# Designing an antibody Fv against an ExeA-like protein

The target is an ExeA-like protein from Pseudomonadota.

Target sequence: MLIGYLTGEKPVSAELVESVLSRQLDDLEPTLTRHGYRIKDLVEQFDAKPTEIKALFSNALDPVRAAELRDKMLAAGLPI

Starting Fv, with VH and VL each numbered sequentially: VH: QITLKESGPTLVKPTQTLTLTCTFSGFSLSEKYVGISWIRQPPGKALEWLASILSDDRKYYNPSLKSRLTVTKDTSKNQVVLTMTNMDPVDTATYYCARGYRHRADYWGQGTLVTVSS VL: DIQMTQSPSSLSTSVGDRVTITCRASQDIMIYLAWYQQKPGKAPKLLIYDATSLQSGVASRFSGSGSGTDFTFTISSLQPEDVATYFCQQYADYLETFGQGTKLEIK

Folding the sequences together gives this model.
């Protein structure tokens, strides 16, 4: 179900370049929310704790764990 | 058909290290979303979570006890081992292992009472 | 740390009565709360998970409601075999915490 959201949202444009830069700044919660990803969805898909996802969004998660989650999200095709 | 059983000493002396083994059947720690948690309950008191180990080898420890706890797994033997150092009489409790599925404890062992005294 | 405060600490009521137990979390835990039953001398048994979902094989008289910080566990009609201590547990955080329990007795 999450894959369907990803495939419908990405034109190749200056907006795509800006979206990539936004992900690199580690403030992707608005982008994921806009594409329909709730915390519950991320918890289930990535077998994470809700507080981990909240900490990831606020740049408060342990860096090793944060990288692990971001890598899993990128591998699954999330717009981050 | 899922079962878990705690084994180890029932009496330890202060300062000794406690080693408990959880032996389980009916599932494998190679299964997705699965883990083993250790929880204790002092007589007449609330449950206290100690540690968890997940099928993907993530480990979590209660911060108040982290320096004293180690959890390991042997997937081929269907075993998880808890080690707790520097035991004290306040650590007297029934110790449980439980299967976690998506982080909730859906099956529990019968528990083993561990008494810490001189 | 997320503290779980359970109320009441004990309850004595009659067979057939409706029983209500509450848990309050010190922080928003969304839906990530479970309810357990523990009979004397036995390990806890999972009854409700994700605040409202009934565990397989659990009688339908047990139910849960709530989200966020305030949660309620209900037994619609108390049976003699329901004498036990009931615990809530949050698993929204990696440091999982339990309520102190509610001892339920029959008058």
């Amino acid at each position: 179900m999450l894959i369907g959201y990803l495939t419908g949202e990405k034109p190749v444009s200056a907006e795509l370049v800006e979206s990539v830069l936004s992900r690199q700044l580690d403030d992707l919660e608005p982008t994921l929310t806009r594409h329909g990803y709730r915390i519950k969805d991320l918890v289930e898909q990535f077998d994470a704790k809700p507080t981990e996802i909240k900490a990831l969004f606020s740049n408060a998660l342990d860096p090793v764990r944060a990288a692990e989650l971001r890598d899993k999200m990128l591998a699954a095709g999330l717009p981050i | 058909q899922i079962t878990l059983k705690e084994s180890g000493p029932t009496l330890v002396k202060p300062t000794q290290t406690l080693t408990l083994t959880c032996t389980f059947s009916g599932f494998s720690l190679s299964e997705k979303y699965v883990g083993i948690s250790w929880i204790r309950q002092p007589p007449g008191k609330a449950l206290e979570w100690l540690a968890s180990i997940l099928s993907d080898d993530r480990k979590y420890y209660n911060p108040s006890l982290k320096s004293r706890l180690t959890v390991t797994k042997d997937t081929s033997k269907n075993q998880v081992v808890l080690t707790m150092t520097n035991m004290d009489p306040v650590d007297t409790a029934t110790y449980y292992c439980a299967r976690g599925y998506r982080h909730r404890a859906d099956y529990w062992g019968q528990g083993t009472l561990v008494t810490v005294s001189s | 740390d997320i503290q779980m405060t359970q109320s009441p600490s004990s309850l004595s009521t009659s067979v057939g009565d409706r029983v209500t137990i509450t848990c309050r979390a010190s922080q928003d835990i969304m839906i990530y709360l479970a309810w357990y039953q523990q009979k004397p001398g036995k390990a806890p048994k999972l009854l409700i998970y994700d605040a409202t979902s009934l565990q397989s094989g659990v009688a339908s008289r047990f139910s849960g409601s709530g989200s966020g910080t305030d949660f309620t566990f209900t037994i619609s009609s108390l049976q003699p075999e329901d004498v036990a201590t009931y615990f809530c547990q949050q698993y929204a955080d990696y440091l999982e915490t339990f309520g102190q329990g509610t001892k339920l007795e029959i008058k």

All structures and outcomes here are computed by a prediction model, and none has been measured in an experiment.

## Trial 1: VH R58E, VL A92H

VH R58E with VL A92H ranks far worse than the starting design. VH R58 forms a salt bridge with target D47 and hydrogen-bonds to its backbone, while VL A92 lies against target P50 and bonds to target T51 through its backbone. The variant cannot be placed reliably, but a glutamate would likely repel target D47.

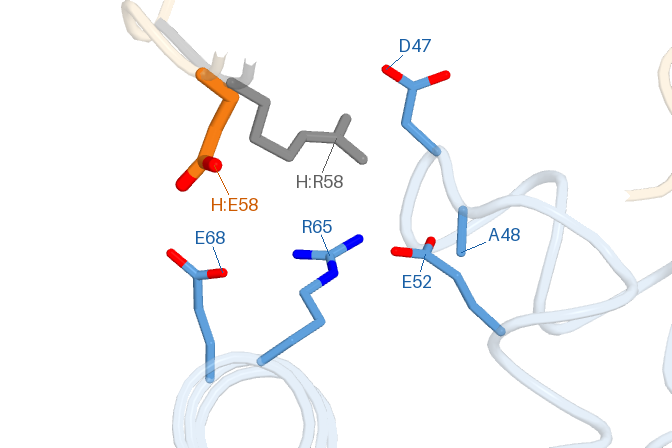
VH R58E is overlaid on the earlier pose, with the old side chain gray, the new one orange, and target residues including D47 and R65 blue. In every panel, a dashed line is a polar contact in that particular model; the text goes by what most predictions agree on, which may be fewer bonds.

## Trial 2: VL Y32F, Y91D, D93T, Y94R

Together, VL Y32F, Y91D, D93T and Y94R come out far behind the start. Originally, VL Y32 rests on target V43 and P50, the VL Y91 backbone bonds to target K49, VL D93 bonds to target T51, and VL Y94 only grazes the surface. The new pose is uncertain, and no single mutation can be blamed.

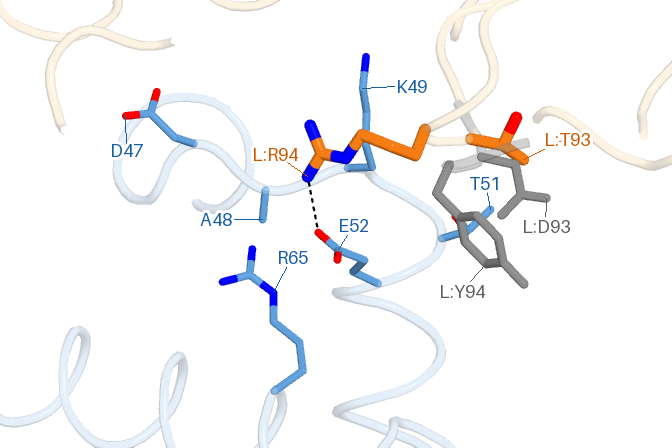
VL Y94R and D93T are shown with target K49, T51 and E52.

## Trial 3: VH Y60L, VL Y91H

Pairing VH Y60L with VL Y91H ranks far worse than the start. VH Y60 only brushes target E52, and VL Y91 bonds to target K49 through backbone atoms that histidine also has. These contacts do not explain the drop, and the new ones are unresolved.

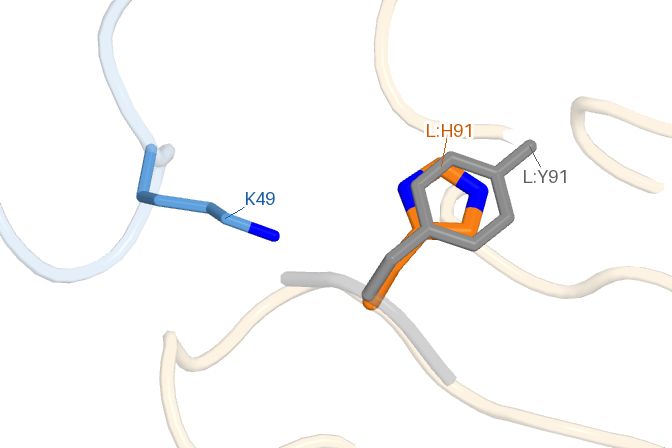
VL Y91H is overlaid on the earlier pose beside target K49.

## Trial 4: VL Y32R, Y94F

With VL Y32R and Y94F, the design falls behind the start. VL Y94 makes little contact, whereas the VL Y32 ring covers target V43 and P50. No dependable pose emerges, but a charged arginine plausibly suits that nonpolar patch less well than a ring.

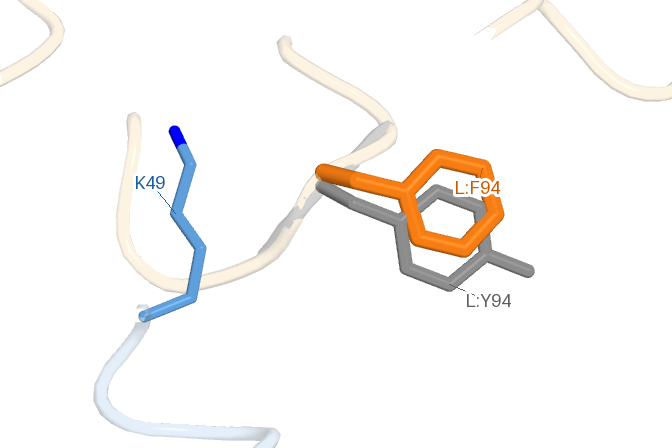
VL Y94F is superimposed on the earlier pose near target K49.

## Trial 5: VH Y33R, D56G, VL Y32V, D93I

The combination of VH Y33R and D56G with VL Y32V and D93I ranks far worse than the start. It takes the VH D56 charge away from target D47, which should ease repulsion. However, it also removes the VH Y33 ring from target D47, the VL Y32 ring from target V43 and P50, and the VL D93 side chain from target T51. Those losses may dominate, though the new geometry is unclear.

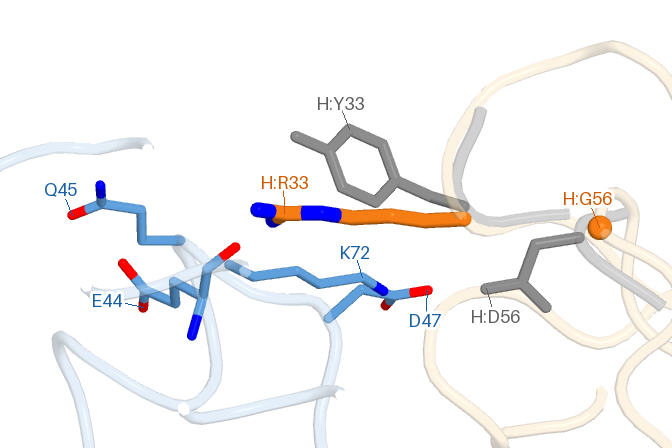
VH Y33R and D56G are overlaid on the earlier pose with target E44, D47 and K72.

## Trial 6: VL M30F

VL M30F alone puts the design far behind the start. The methionine, in CDR-L1, leans on target I39, and the variant has no trustworthy pose. Both side chains are hydrophobic, so shape may be the issue: a rigid ring may not fit where a flexible chain does.

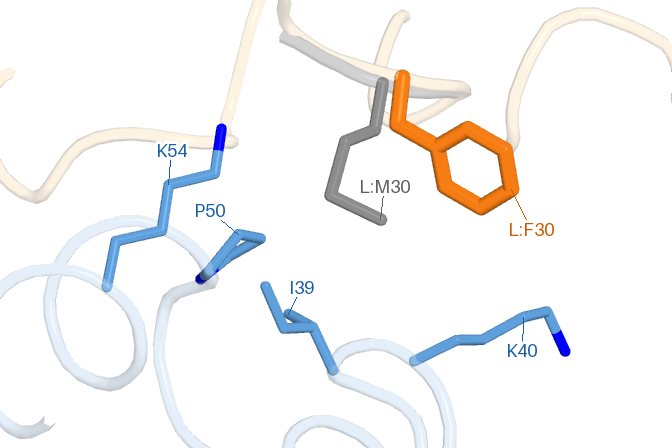
VL M30F appears with target I39, K40, P50 and K54.

## Trial 7: VH H103Y

VH H103Y ranks worse than the start. In CDR-H3, the histidine hydrogen-bonds to target D47 and sits against target K49. The longer tyrosine may be unable to do both, although its placement is uncertain.

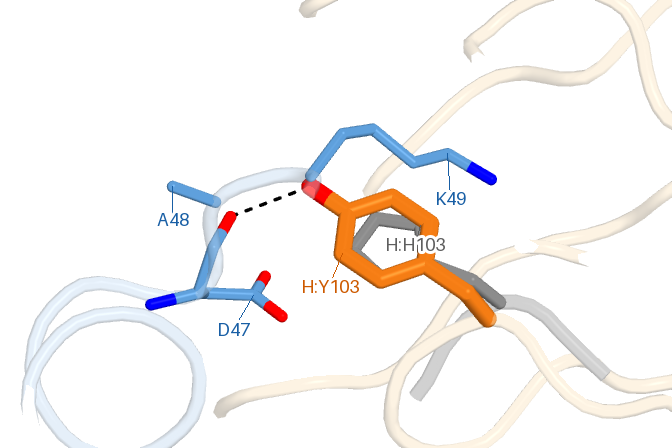
VH H103Y is shown with target D47, A48 and K49.

## Trial 8: VH R58E

On its own, VH R58E comes out far behind the start. This CDR-H2 arginine pairs with target D47 despite lying against the like-charged target R65. The variant's contacts are unresolved, but turning attraction to target D47 into repulsion is a likely cause. This mutation could account for trial 1, leaving the effect of VL A92H unknown.

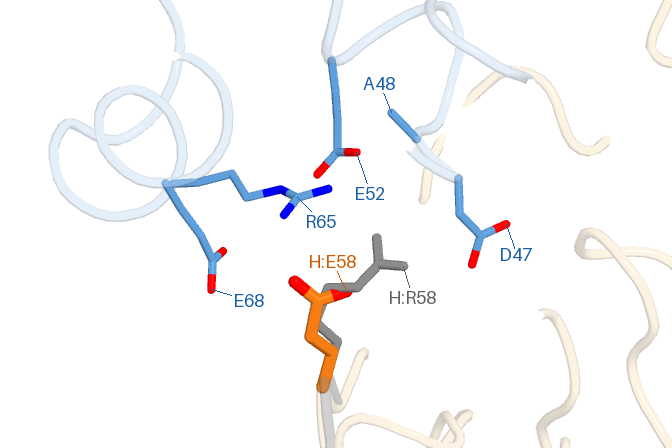
VH R58E is laid onto the earlier pose near target D47, E52 and R65.

## Trial 9: VH S30D, E31T, G35A, G100L

The prediction puts VH S30D, E31T, G35A and G100L, made together, far behind the start. None of the original residues, in CDR-H1 and CDR-H3, touches the target consistently, and the variant is not placed with confidence. Contacts offer no explanation, though altered loop shape is possible.

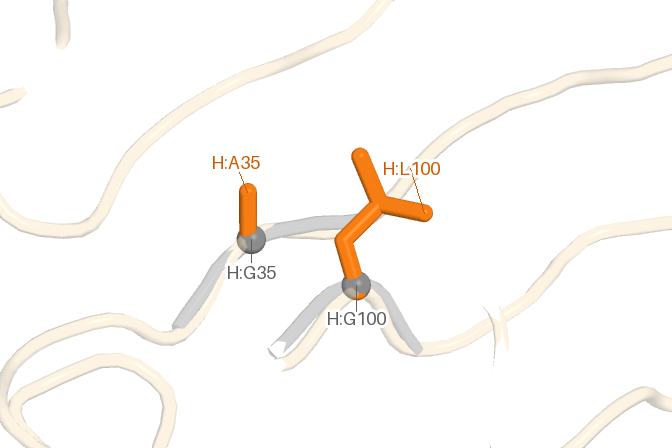
VH G100L and G35A are overlaid on the earlier pose.

## Trial 10: VH H103F, VL Y32F, D93N, L95Y

VH H103F with VL Y32F, D93N and L95Y ranks far worse than the start. Phenylalanine cannot reproduce the side-chain hydrogen bond from VH H103 to target D47. The packing of VL Y32 and the bond from VL D93 to target T51 may also change, while VL L95 has no lasting contact to lose. No reliable pose helps separate these effects.

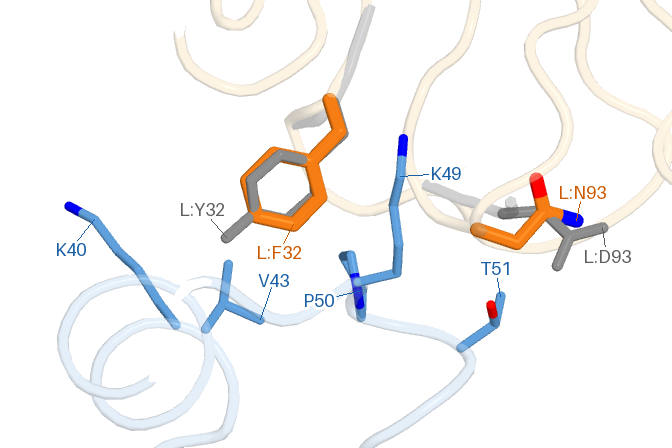
VL Y32F and D93N are superimposed on the earlier pose with target V43, P50 and T51.

## Trial 11: VH R102G, VL Y32R

Combining VH R102G and VL Y32R leaves the design far behind the start. VH R102 bonds to the backbone of target E44, and VL Y32 covers target V43 and P50. The new arrangement is uncertain, but both contacts probably suffer, and glycine may loosen CDR-H3.

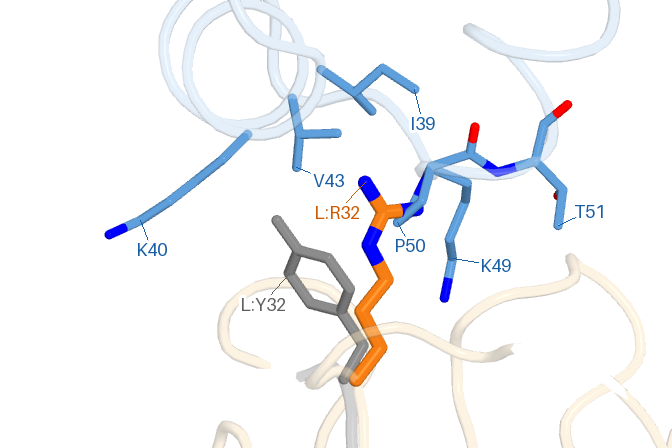
VL Y32R is overlaid on the earlier pose near target K40, V43 and P50.

## Trial 12: VH R58T, VL I31F

VH R58T with VL I31F ranks better than the start, and both are carried forward. VH T58 gives up the arginine's bonds to target D47, escapes the like charge of target R65, and hydrogen-bonds to target K72. VL position 31 has no steady contact before or after.

Elsewhere, VH D56 trades its proximity to target D47 for a salt bridge with target K72, and VH Y60 engages target K49 and E52. VL M30 loses target I39, and VL Y91 loses its bond to target K49. Better charge matching may explain the gain, but neither mutation is tested alone.

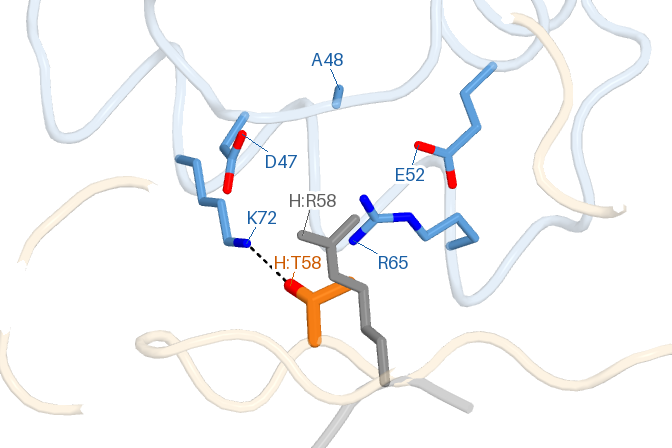
VH R58T is shown with target D47, R65 and K72.

## Trial 13: VH Y60H, VL Y91V

Against the best design so far, VH Y60H with VL Y91V ranks far worse. VH Y60 now lies against target K49 and E52 and hydrogen-bonds to target E52 and R65, while VL Y91 makes only glancing contact. A shorter histidine may not reach those partners, but the pose is unresolved and the valine may contribute.

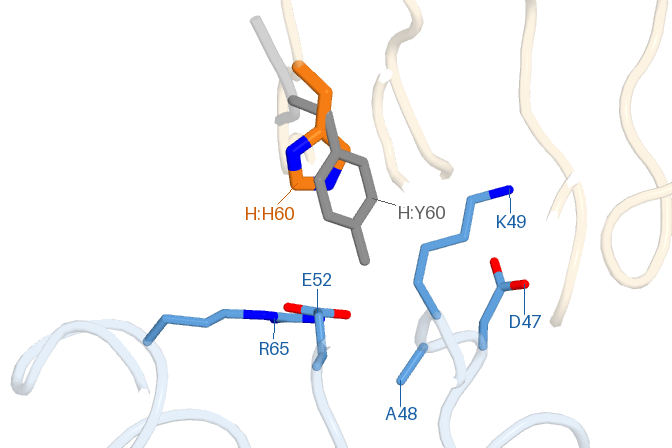
VH Y60H appears with target K49, E52 and R65.

## Trial 14: VH V34Y, H103Y

VH V34Y and H103Y come out far behind the best design so far. VH V34 just skims target D47, whereas VH H103 nestles against target D47, A48 and K49 and hydrogen-bonds to the first two. The variant has no convincing pose. Taken with trial 7, this suggests that tyrosine fits the histidine's site poorly.

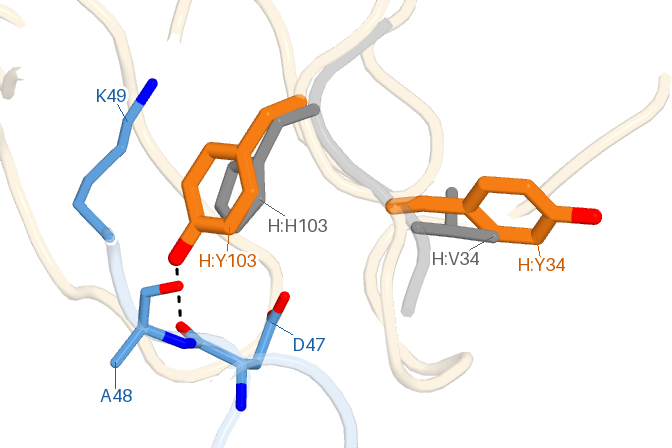
VH H103Y and V34Y are shown with target D47, A48 and K49.

## Trial 15: VH K32F, Y33R, L54Y, T58R

VH K32F, Y33R, L54Y and T58R together come out ahead of the best design so far, and all four are kept. VH F32 rests on target D47, where the lysine had no steady contact. VH R33 keeps the tyrosine's contact with target D47 and adds a salt bridge to target E44 and a bond to its backbone. VH Y54, like the leucine, hardly reaches the target.

The restored VH R58 pairs with target D47 again, though close to the positive target R65 and K72. VH R102 gains a salt bridge to target E44, and VL Y91 recovers its bond to target K49. In exchange, VH Y60 loses contacts with target K49 and E52, and VH D56 nears the like-charged target E68. Pairing arginines with the target's acids plausibly outweighs these costs, though no mutation is isolated.

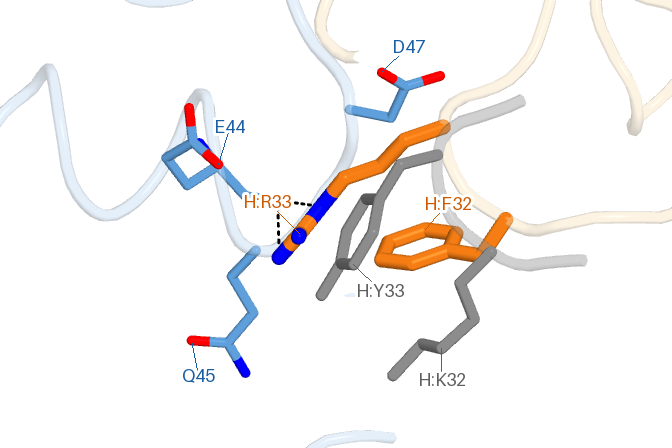
VH Y33R and K32F appear with target E44, Q45 and D47.

## Trial 16: VL Y94K

VL Y94K ranks worse than the best design so far. By now this CDR-L3 tyrosine presses against target K49 and E52 and hydrogen-bonds to the latter. Lysine only grazes target K49 and T51 and forms no salt bridge with target E52, so the ring and hydroxyl seem more useful than a charge. VL Y91 also loses its bond to target K49, although VH Y60 picks up target E52 and VL A92 picks up target P50.

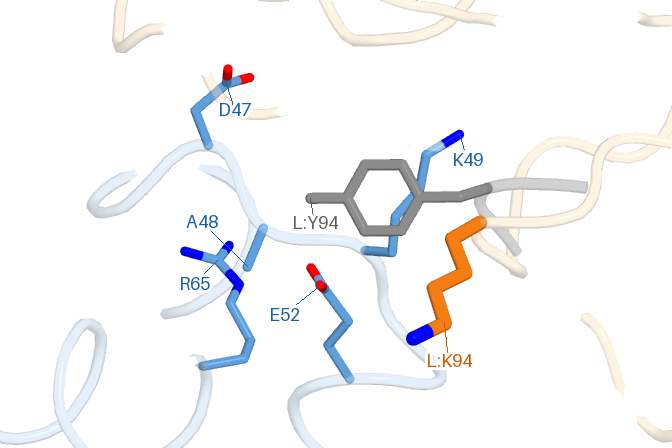
VL Y94K is shown with target K49, E52 and R65.

## Trial 17: VH G35A

VH G35A ranks better than the best design so far and is kept. Neither glycine nor alanine contacts the target steadily, but VL Y94 gains a hydrogen bond to target R65. The effect is presumably indirect, perhaps through a steadier CDR-H1. The drop in trial 9 therefore probably reflects the accompanying mutations or the different background.

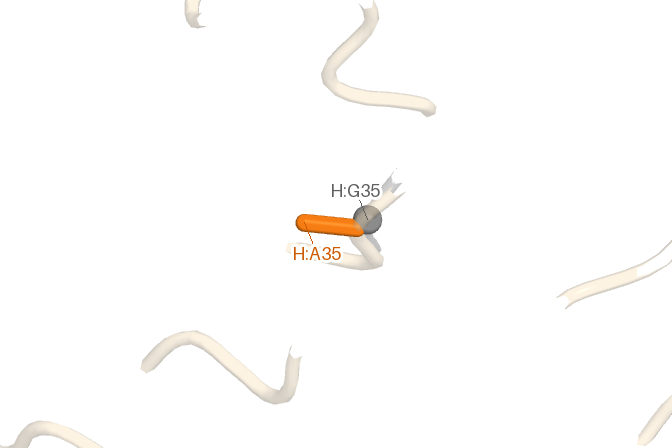
VH G35A is shown with no target residue close enough to draw.

## The final design

The best design overall comes from trial 17 and ranks far better than the start. It carries VH K32F, Y33R, G35A and L54Y plus VL I31F, and its interface is predicted with confidence.

Final sequence: VH: QITLKESGPTLVKPTQTLTLTCTFSGFSLSEFRVAISWIRQPPGKALEWLASIYSDDRKYYNPSLKSRLTVTKDTSKNQVVLTMTNMDPVDTATYYCARGYRHRADYWGQGTLVTVSS VL: DIQMTQSPSSLSTSVGDRVTITCRASQDIMFYLAWYQQKPGKAPKLLIYDATSLQSGVASRFSGSGSGTDFTFTISSLQPEDVATYFCQQYADYLETFGQGTKLEIK

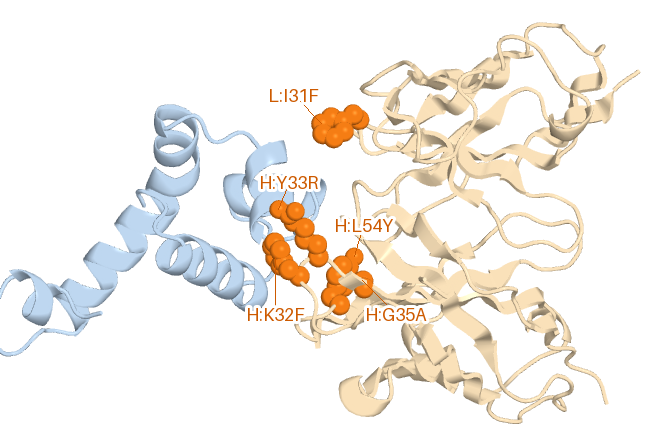
The final complex shows the target in pale blue, the binder in pale orange, and side chains that differ from the start as orange spheres.

## What this target wants from a binder

The predictions favor positive side chains and hydrogen-bond donors facing target E44 and D47. VH R33 and R102 pair with the former, while VH R58 and the compact VH H103 hold the latter. Threonine is also tolerated at VH 58, at least alongside VL I31F. Binder acids meet the target's lysines, with VL E96 at target K49 and VH D56 at target K72.

In VL, the favored design sets aromatic rings on the target: F31 on target K40, Y32 on target V43 and P50, and Y94 on target K49 and E52, with hydrogen bonds to target E52 and R65. The backbone of VL 91 to 93 and the polar VL D93 side chain secure target K49 and T51. Away from direct contact, alanine is preferred to glycine at VH 35.

Single mutations argue against glutamate at VH 58, tyrosine at VH 103, phenylalanine at VL 30 and lysine at VL 94. Every variant replacing VH Y60, VL Y32, VL Y91 or VL D93 also ranks worse, though always with other mutations present, so the predictions more tentatively favor keeping those residues.